# A nanobody against a YwqK family antitoxin

The target was a YwqK family toxin-antitoxin system antitoxin from Nocardiopsaceae, possibly a single domain of it: MKRVRDDEVDGDEFGTLLYEGEPFTGEVVEAAPSGQIISLMTYKDGYEDGPWLEWYPDGSPRIEGQNVFGKGAVGRWREWYSNGQLAKDQEFDERGNEISRRQWDEDGNLVEDVMYRK

The starting nanobody, numbered sequentially along its chain: QVQLQESGGGLVQAGDSLRLSCAASGRTSDISYMGWFRQAPGKEREFVAASASTTRYADSVKGRFTISRNNAKNTVYLQMNSLKPEDTAVYYCVAVVFRDPRRPYIYLSIYYWGQGTQVTVSS

A model of the two together, with the target as the first chain:
Amino acid sequence: MKRVRDDEVDGDEFGTLLYEGEPFTGEVVEAAPSGQIISLMTYKDGYEDGPWLEWYPDGSPRIEGQNVFGKGAVGRWREWYSNGQLAKDQEFDERGNEISRRQWDEDGNLVEDVMYRK
Amino acid sequence: QVQLQESGGGLVQAGDSLRLSCAASGRTSDISYMGWFRQAPGKEREFVAASASTTRYADSVKGRFTISRNNAKNTVYLQMNSLKPEDTAVYYCVAVVFRDPRRPYIYLSIYYWGQGTQVTVSS
């Protein structure tokens, strides 16, 4: 799979990711000044498809999820604060619809808990 | 959260026209663009048309399909002319919200999908 840096890509008003003027298929990576990879974002034909991973500069997870071309977010998506506390936990069905979401503050207190009927 | 309601599908003959509608409700001010995808039996879902400040079409429908919007109703339409049997598919409306950009040119797109409306074109 082709991998390119975040500073090598462009976008358009529809959010299509372009590499050298063409819709991109592959992985886009961002690195902190230290060289630590802090983002790995996967695309197919300029749309999000595959893993979507982000880290804090110390290597701890920040965002973990996945997309499917033509559907968007699917399955479980999680986000953490830099202190390691889980901040958001979402579930998307196989059609790309959010079915649940929980959120916490930095101290670990639950501040939102939503279930959608589908 | 955005909810979408499609309408206008049906069974028609080759050469006929159909107009699909999709109305958005909920947090509609967050919508970056609306559009249409379709999925034929045994095929992957494919892009058809999208409307923002400009419009975009898949090559296979360019010149035959027209997307338009009524912003006051948060409604997008797909006028499908000169329909062919290969246009047979479930047509899905989509509303796309860009998550706040943290980097130039990189957005996480959040997709909200309708239930789909069947379009069947007989030869």
């Amino acid at each position: 799979m082709k991998r390119v840096r975040d500073d090598e890509v462009d976008g358009d008003e529809f959010g299509t990711l372009l590499y050298e003027g063409e819709p991109f298929t592959g992985e886009v990576v961002e690195a902190a000044p230290s060289g630590q990879i802090i983002s790995l974002m996967t695309y197919k034909d300029g749309y999000e498809d595959g893993p979507w991973l982000e880290w804090y500069p110390d290597g701890s997870p920040r965002i973990e999820g996945q997309n499917v071309f033509g559907k968007g977010a699917v399955g479980r998506w999680r986000e953490w604060y830099s202190n390691g506390q889980l901040a958001k936990d979402q579930e998307f069905d196989e059609r790309g619809n959010e079915i649940s979401r929980r959120q916490w503050d930095e101290d670990g207190n639950l501040v939102e808990d939503v279930m959608y009927r589908k | 959260q955005v909810q979408l309601q499609e309408s206008g599908g049906g069974l028609v003959q080759a050469g006929d026209s159909l107009r699909l509608s999709c109305a958005a409700s909920g947090r509609t001010s967050d919508i970056s663009y609306m559009g249409w995808f379709r999925q034929a039996p045994g095929k992957e879902r494919e892009f058809v048309a999208a409307s923002a400040s400009t419009t975009r079409y898949a090559d296979s429908v360019k010149g035959r399909f027209t997307i338009s919007r009524n912003n006051a109703k948060n409604t997008v339409y797909l006028q499908m002319n000169s329909l062919k049997p290969e246009d047979t598919a479930v047509y899905y409306c989509v509303a796309v919200v860009f998550r706040d950009p943290r980097r130039p040119y990189i957005y996480l797109s959040i997709y909200y999908w309708g239930q789909g409306t069947q379009v069947t074109v007989s030869s």

All structures and binding effects here were computed, and only experiments could confirm them.

## CDR3 beside the target's Glu48 and Lys71

We began with Ser109Pro, in CDR3, where the serine hydrogen-bonded to the target's Glu48 through both backbone and side chain. For this mutant, predicted affinity declined steeply, and no reliable binding pose emerged. Proline has neither a backbone NH nor a hydroxyl, so it probably could not maintain those bonds. The starting design remained the parent, our name for the best design so far.

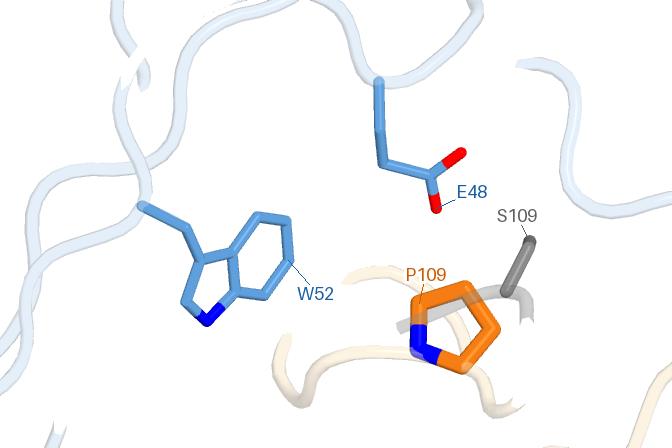
Ser109Pro near the target's Glu48 and Trp52, with the old side chain gray, the new one orange and target residues blue. The close-ups each come from a single predicted structure, whose polar contacts are dashed; some don't hold up in repeat predictions, and the text doesn't count them.

Next came Tyr111Met, replacing a CDR3 ring that lay against the target's Lys71 and Gly72. Judged against the parent, the mutant's modelled hold was far looser, and its placement was uncertain. A flexible methionine may have been a poor substitute for tyrosine's flat, polar-tipped ring. Tyr111 stayed.

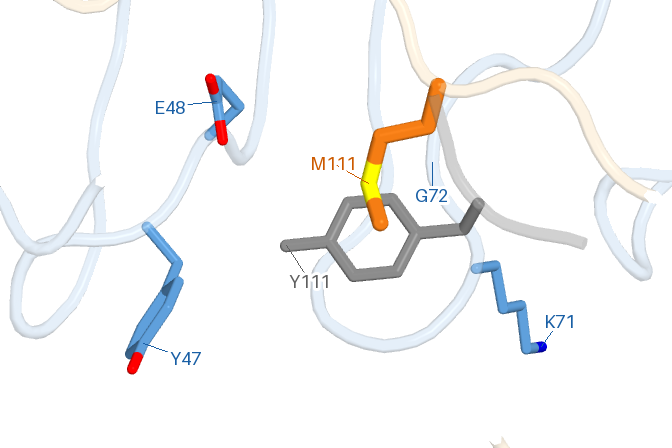
Tyr111Met beside the target's Tyr47, Glu48, Lys71 and Gly72.

## CDR2, CDR3 and the target's Asp10 to Thr16

Ser51Gly/Arg56Gly changed CDR2. Ser51 only grazed the target's Phe14, while Arg56 rested on that ring, formed a salt bridge with Asp12 and hydrogen-bonded to Thr16. With these swaps, the target was expected to be held much more weakly, and no dependable pose was found. Losing the arginine was the likelier cause, though two glycines could also have loosened the loop. Neither was kept.

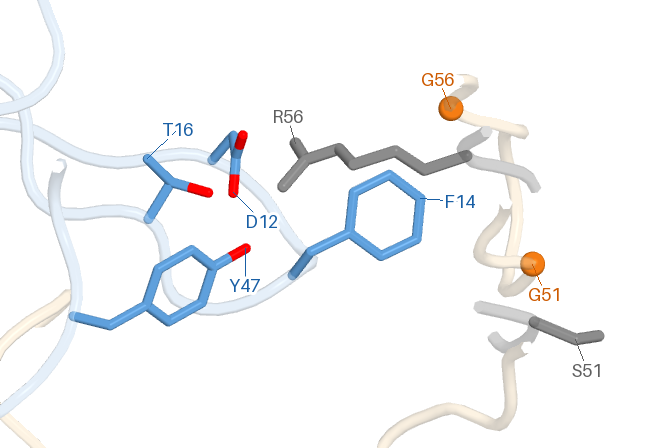
Ser51Gly/Arg56Gly with the target's Asp12, Phe14, Thr16 and Tyr47.

Tyr105His altered a CDR3 residue that leaned on the target's Asp10 and Gly11. It seemed to leave predicted affinity higher. Histidine stayed against Asp10 and made a backbone-to-backbone hydrogen bond with Gly11. The binder's Ile106 also reached the target's Leu17, although its Arg103 stopped packing against Glu30. Perhaps the smaller ring let the loop settle closer to this strand. This mutant became the parent.

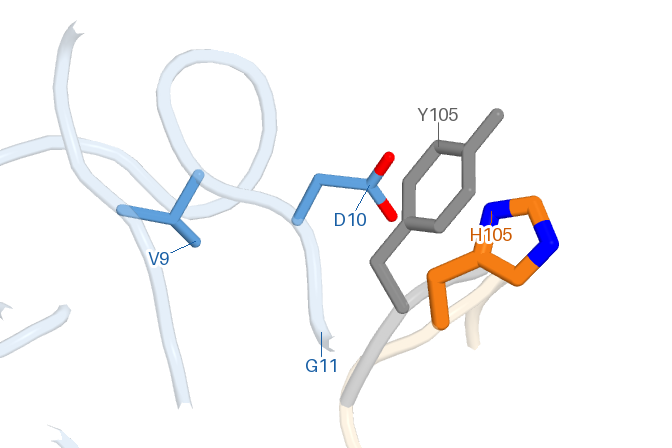
Tyr105His alongside the target's Val9, Asp10 and Gly11.

Arg56Tyr changed the CDR2 arginine alone, which in this parent lay on the target's Phe14 and hydrogen-bonded to Thr16. The swap yielded a much looser binder in the prediction, with no trustworthy pose. Tyrosine lacks arginine's reach and positive charge, which may have mattered on this acidic stretch. We kept the arginine.

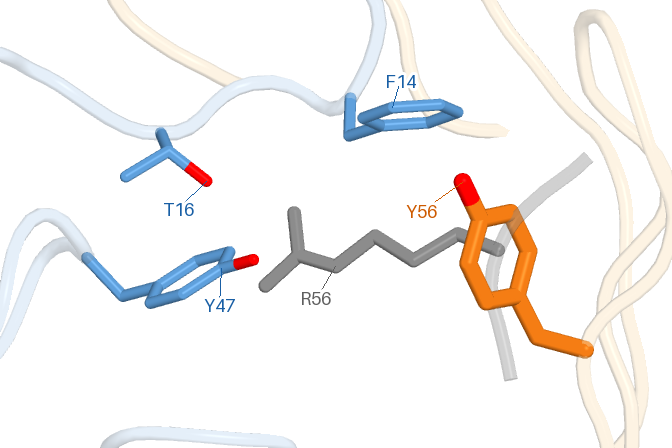
Arg56Tyr near the target's Phe14, Thr16 and Tyr47.

Also in CDR2 came Ala52Met/Thr55Leu. Ala52 sat against the target's Glu13 and Phe14, and Thr55 merely brushed Phe14. Computed affinity fell sharply, and the complex could not be modelled with confidence. Methionine might have crowded a space suited to alanine, but its effect could not be separated from the leucine's. Both swaps were dropped.

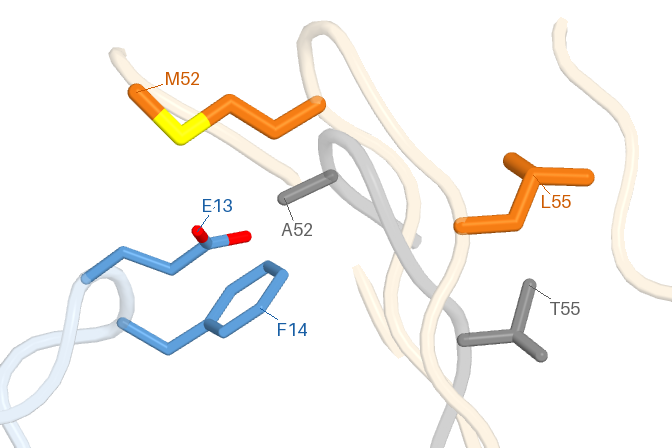
Ala52Met/Thr55Leu facing the target's Glu13 and Phe14.

## Around the target's Gly15, Glu48 and Trp52

Tyr107Val replaced a CDR3 ring in only marginal contact with the target's Tyr43, Glu48 and Trp52. Against the parent, the mutant's predicted hold was firmer. Valine just skimmed the same residues and Gly15. The binder's Trp113 gained contact with the target's Gly96, while its Phe98 left Glu13 and its His105 left Asp10. These contacts did not explain the gain, though a compact, branched side chain may have suited the loop's shape. Val107 was carried forward.

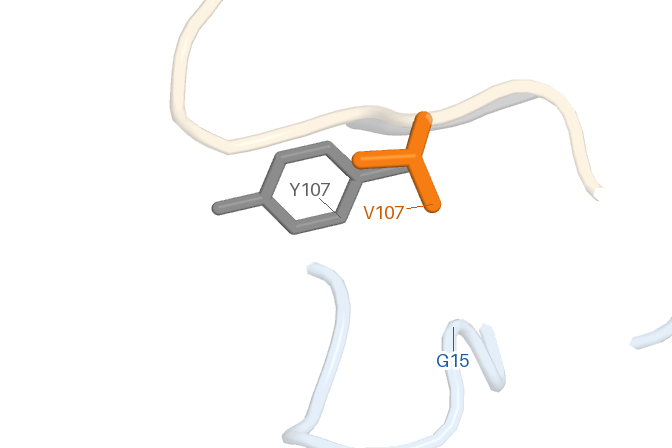
Tyr107Val near the target's Gly15.

Ser53Thr/Ser109His changed two serines, one in CDR2 and one in CDR3. Each hydrogen-bonded through backbone and side chain, Ser53 to the target's Glu13 and Ser109 to its Glu48. With this pair, the target was expected to be held more tightly.

Thr53 retained only the backbone bond. His109 preserved both kinds of bond to Glu48, added one to the target's Phe14 backbone, and nestled against Gly15, Tyr47 and Glu48. The binder's Arg56 gained a bond to Tyr47, while its His105 traded the Gly11 bond for renewed contact with Asp10. Unlike proline, histidine could keep serine's bonding while covering more surface. That was a plausible explanation, but neither swap was tested alone. Both joined the parent.

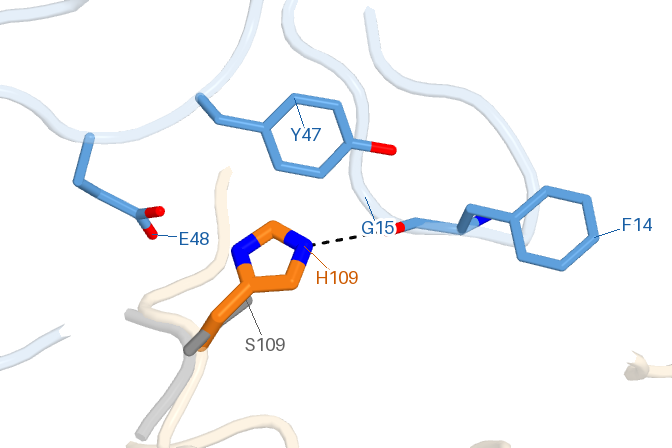
Ser109His among the target's Phe14, Gly15, Tyr47 and Glu48.

Then came Arg56Pro/Leu108Gln. Arg56 now engaged the target's Asp12, Phe14, Thr16 and Tyr47, and Leu108, in CDR3, lay against Glu48, Trp52 and Trp77. The pair appeared to leave computed affinity lower. Proline retained only the Phe14 contact. Glutamine kept leucine's neighbours and added a hydrogen bond to the target's Asn67, but the framework's Trp113 lost its bond to the Lys71 backbone. Either the missing arginine bonds or a polar amide against two tryptophans could have been responsible. The parent stood.

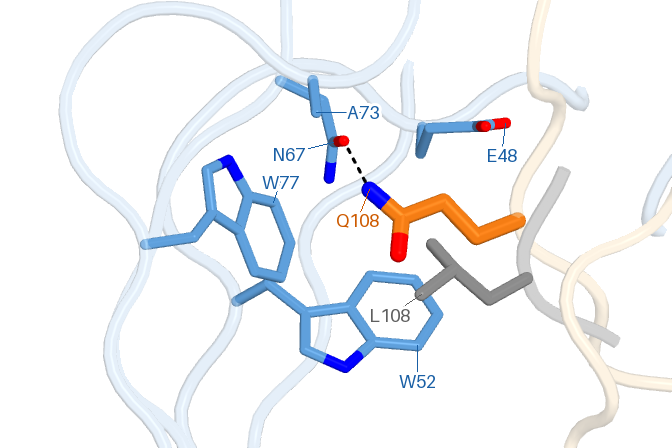
Leu108Gln with the target's Glu48, Trp52, Asn67, Ala73 and Trp77.

Pro101Thr changed a CDR3 residue that had no lasting contact with the target. It yielded a tighter binder in the model. Threonine settled against the target's Trp52, and the binder's neighbouring Arg102 now touched Ile38 and hydrogen-bonded to its backbone. Removing proline's constraint probably let this part of the loop fit the target's strands better. This mutant was the new parent.

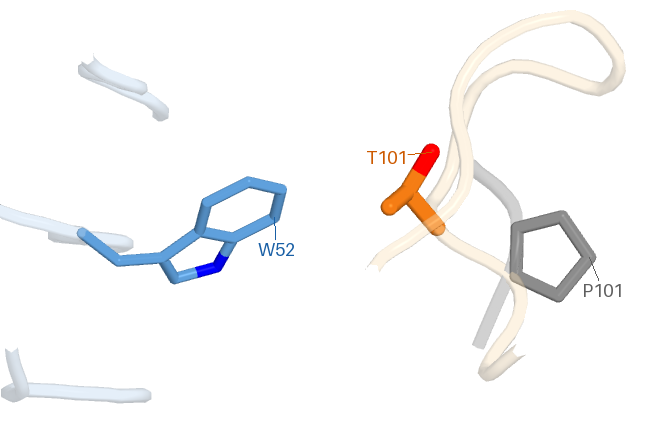
Pro101Thr beside the target's Trp52.

## Revisiting the target's Phe14, Trp52 and Lys71

Arg56Tyr was tried again on this parent, where the arginine still contacted the target's Asp12, Phe14, Thr16 and Tyr47. Predicted affinity declined, though less steeply than before. Tyrosine lay on Phe14 but made neither the salt bridge nor the hydrogen bonds. Together with the glycine and proline mutants, this suggested that covering Phe14 was only part of the arginine's job. Arg56 stayed.

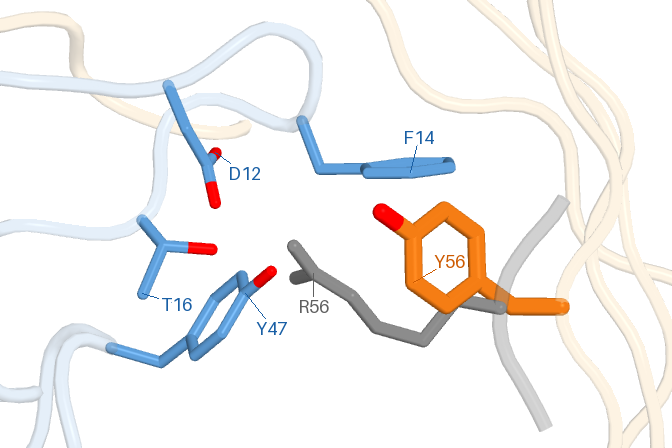
Arg56Tyr with the target's Asp12, Phe14, Thr16 and Tyr47.

Val107His/Leu108Ile changed adjacent CDR3 residues. Val107 made only glancing contacts, while Leu108 lay against the target's Glu48, Trp52 and Trp77. Beside the parent, the mutant's modelled hold was far looser. Histidine pressed on the target's Gly15, isoleucine kept only Trp52, and the binder's Thr101 lost its own contact with that tryptophan. Isoleucine's earlier branch point may have cost it reach, or a ring at 107 may have displaced the loop. We kept neither.

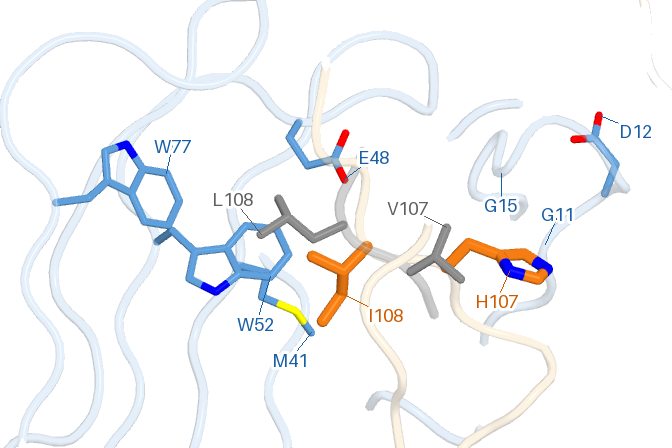
Val107His/Leu108Ile amid the target's Gly11, Asp12, Gly15, Met41, Glu48, Trp52 and Trp77.

Tyr111Phe removed just the hydroxyl from the ring lying on the target's Lys71 and Gly72. With this swap, the target was predicted to be held far more weakly. Phenylalanine touched the same residues, so the local contacts offered no explanation. Elsewhere, the binder's Arg56, Arg102 and Ile106 lost contacts with the target's Tyr47, Ile38 and Asp6, respectively, while its Tyr33 and Arg103 gained others. The hydroxyl may have helped seat the loop indirectly. The tyrosine was retained.

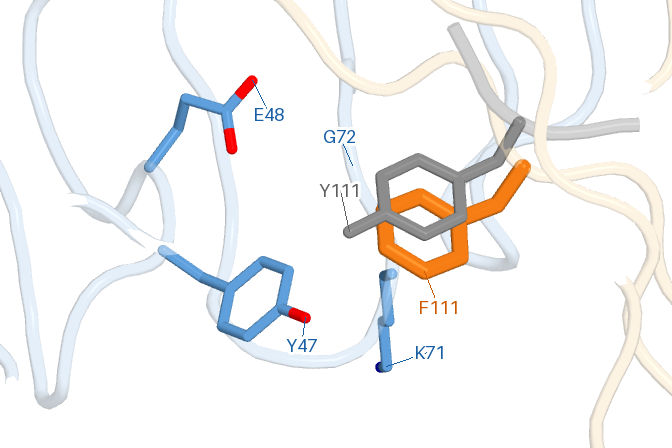
Tyr111Phe by the target's Tyr47, Glu48, Lys71 and Gly72.

Tyr111Val took that same ring off the target's Lys71 and Gly72 altogether. It seemed to leave computed affinity much lower. Valine scarcely reached the target's Gly70, and the binder's Arg56 again lost its bond to Tyr47. Given the methionine and phenylalanine results, the position apparently called for the whole tyrosine, hydroxyl included. The parent was unchanged.

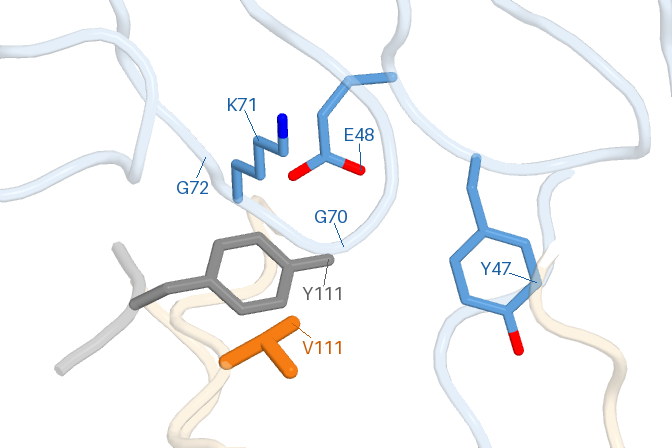
Tyr111Val near the target's Tyr47, Glu48, Gly70, Lys71 and Gly72.

Ser51Gln lengthened the CDR2 residue that only grazed the target's Phe14. It yielded a binder predicted to be about equivalent to the parent. Glutamine made equally little contact, suggesting that this side chain contributed little to the interface. The serine stayed.

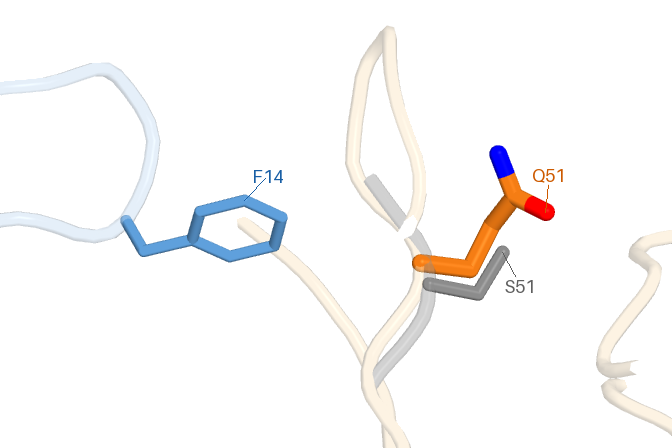
Ser51Gln near the target's Phe14.

## The interface as a whole

The best design carried Ser53Thr/Pro101Thr/Tyr105His/Tyr107Val/Ser109His. It had a confidently modelled interface and was predicted to bind far better than the start.

Its sequence was: QVQLQESGGGLVQAGDSLRLSCAASGRTSDISYMGWFRQAPGKEREFVAASATTTRYADSVKGRFTISRNNAKNTVYLQMNSLKPEDTAVYYCVAVVFRDTRRPHIVLHIYYWGQGTQVTVSS

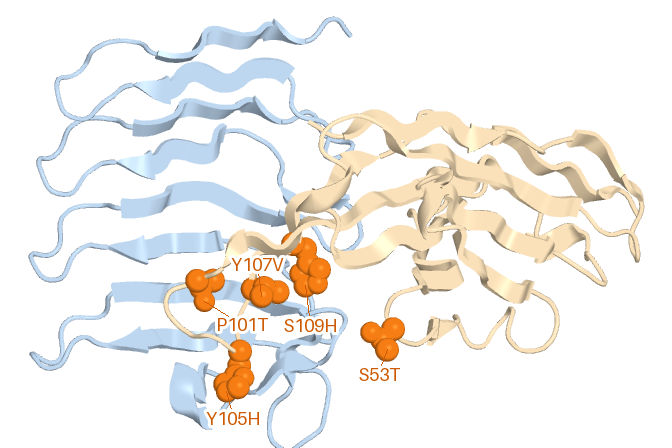
The final complex, with the target pale blue, the binder pale orange and side chains that differ from the start as orange spheres.

So what did this target want? At its Phe14, the predictions favored the small Ala52 and, above all, Arg56, which covered the ring while bonding to Asp12, Thr16 and Tyr47. The binder's Tyr33, Ala50 and Phe98 also lined that ring, and Thr53 and Thr54 bonded to the target's Glu13.

In CDR3, the predictions favored a hydrogen-bonding residue at 109 facing the target's Glu48, with histidine in the best design, and tyrosine at 111 against Lys71 and Gly72. They preferred threonine to proline at 101, and smaller side chains than tyrosine at 105 and 107, namely histidine and valine. Leucine at 108 appeared to suit the target's Trp52 and Trp77, although it was never changed alone. The binder's Arg99, Arg102 and Arg103 paired with target acids, Ile106 covered a largely hydrophobic patch and Trp113 lay on Gly70 and Lys71, but none of these was varied.

The predictions argued against proline at 109, against giving up Arg56, and against even the conservative phenylalanine at 111. On the weaker evidence of paired swaps, they also discouraged added bulk at 52 and 55, and histidine at 107 combined with isoleucine at 108.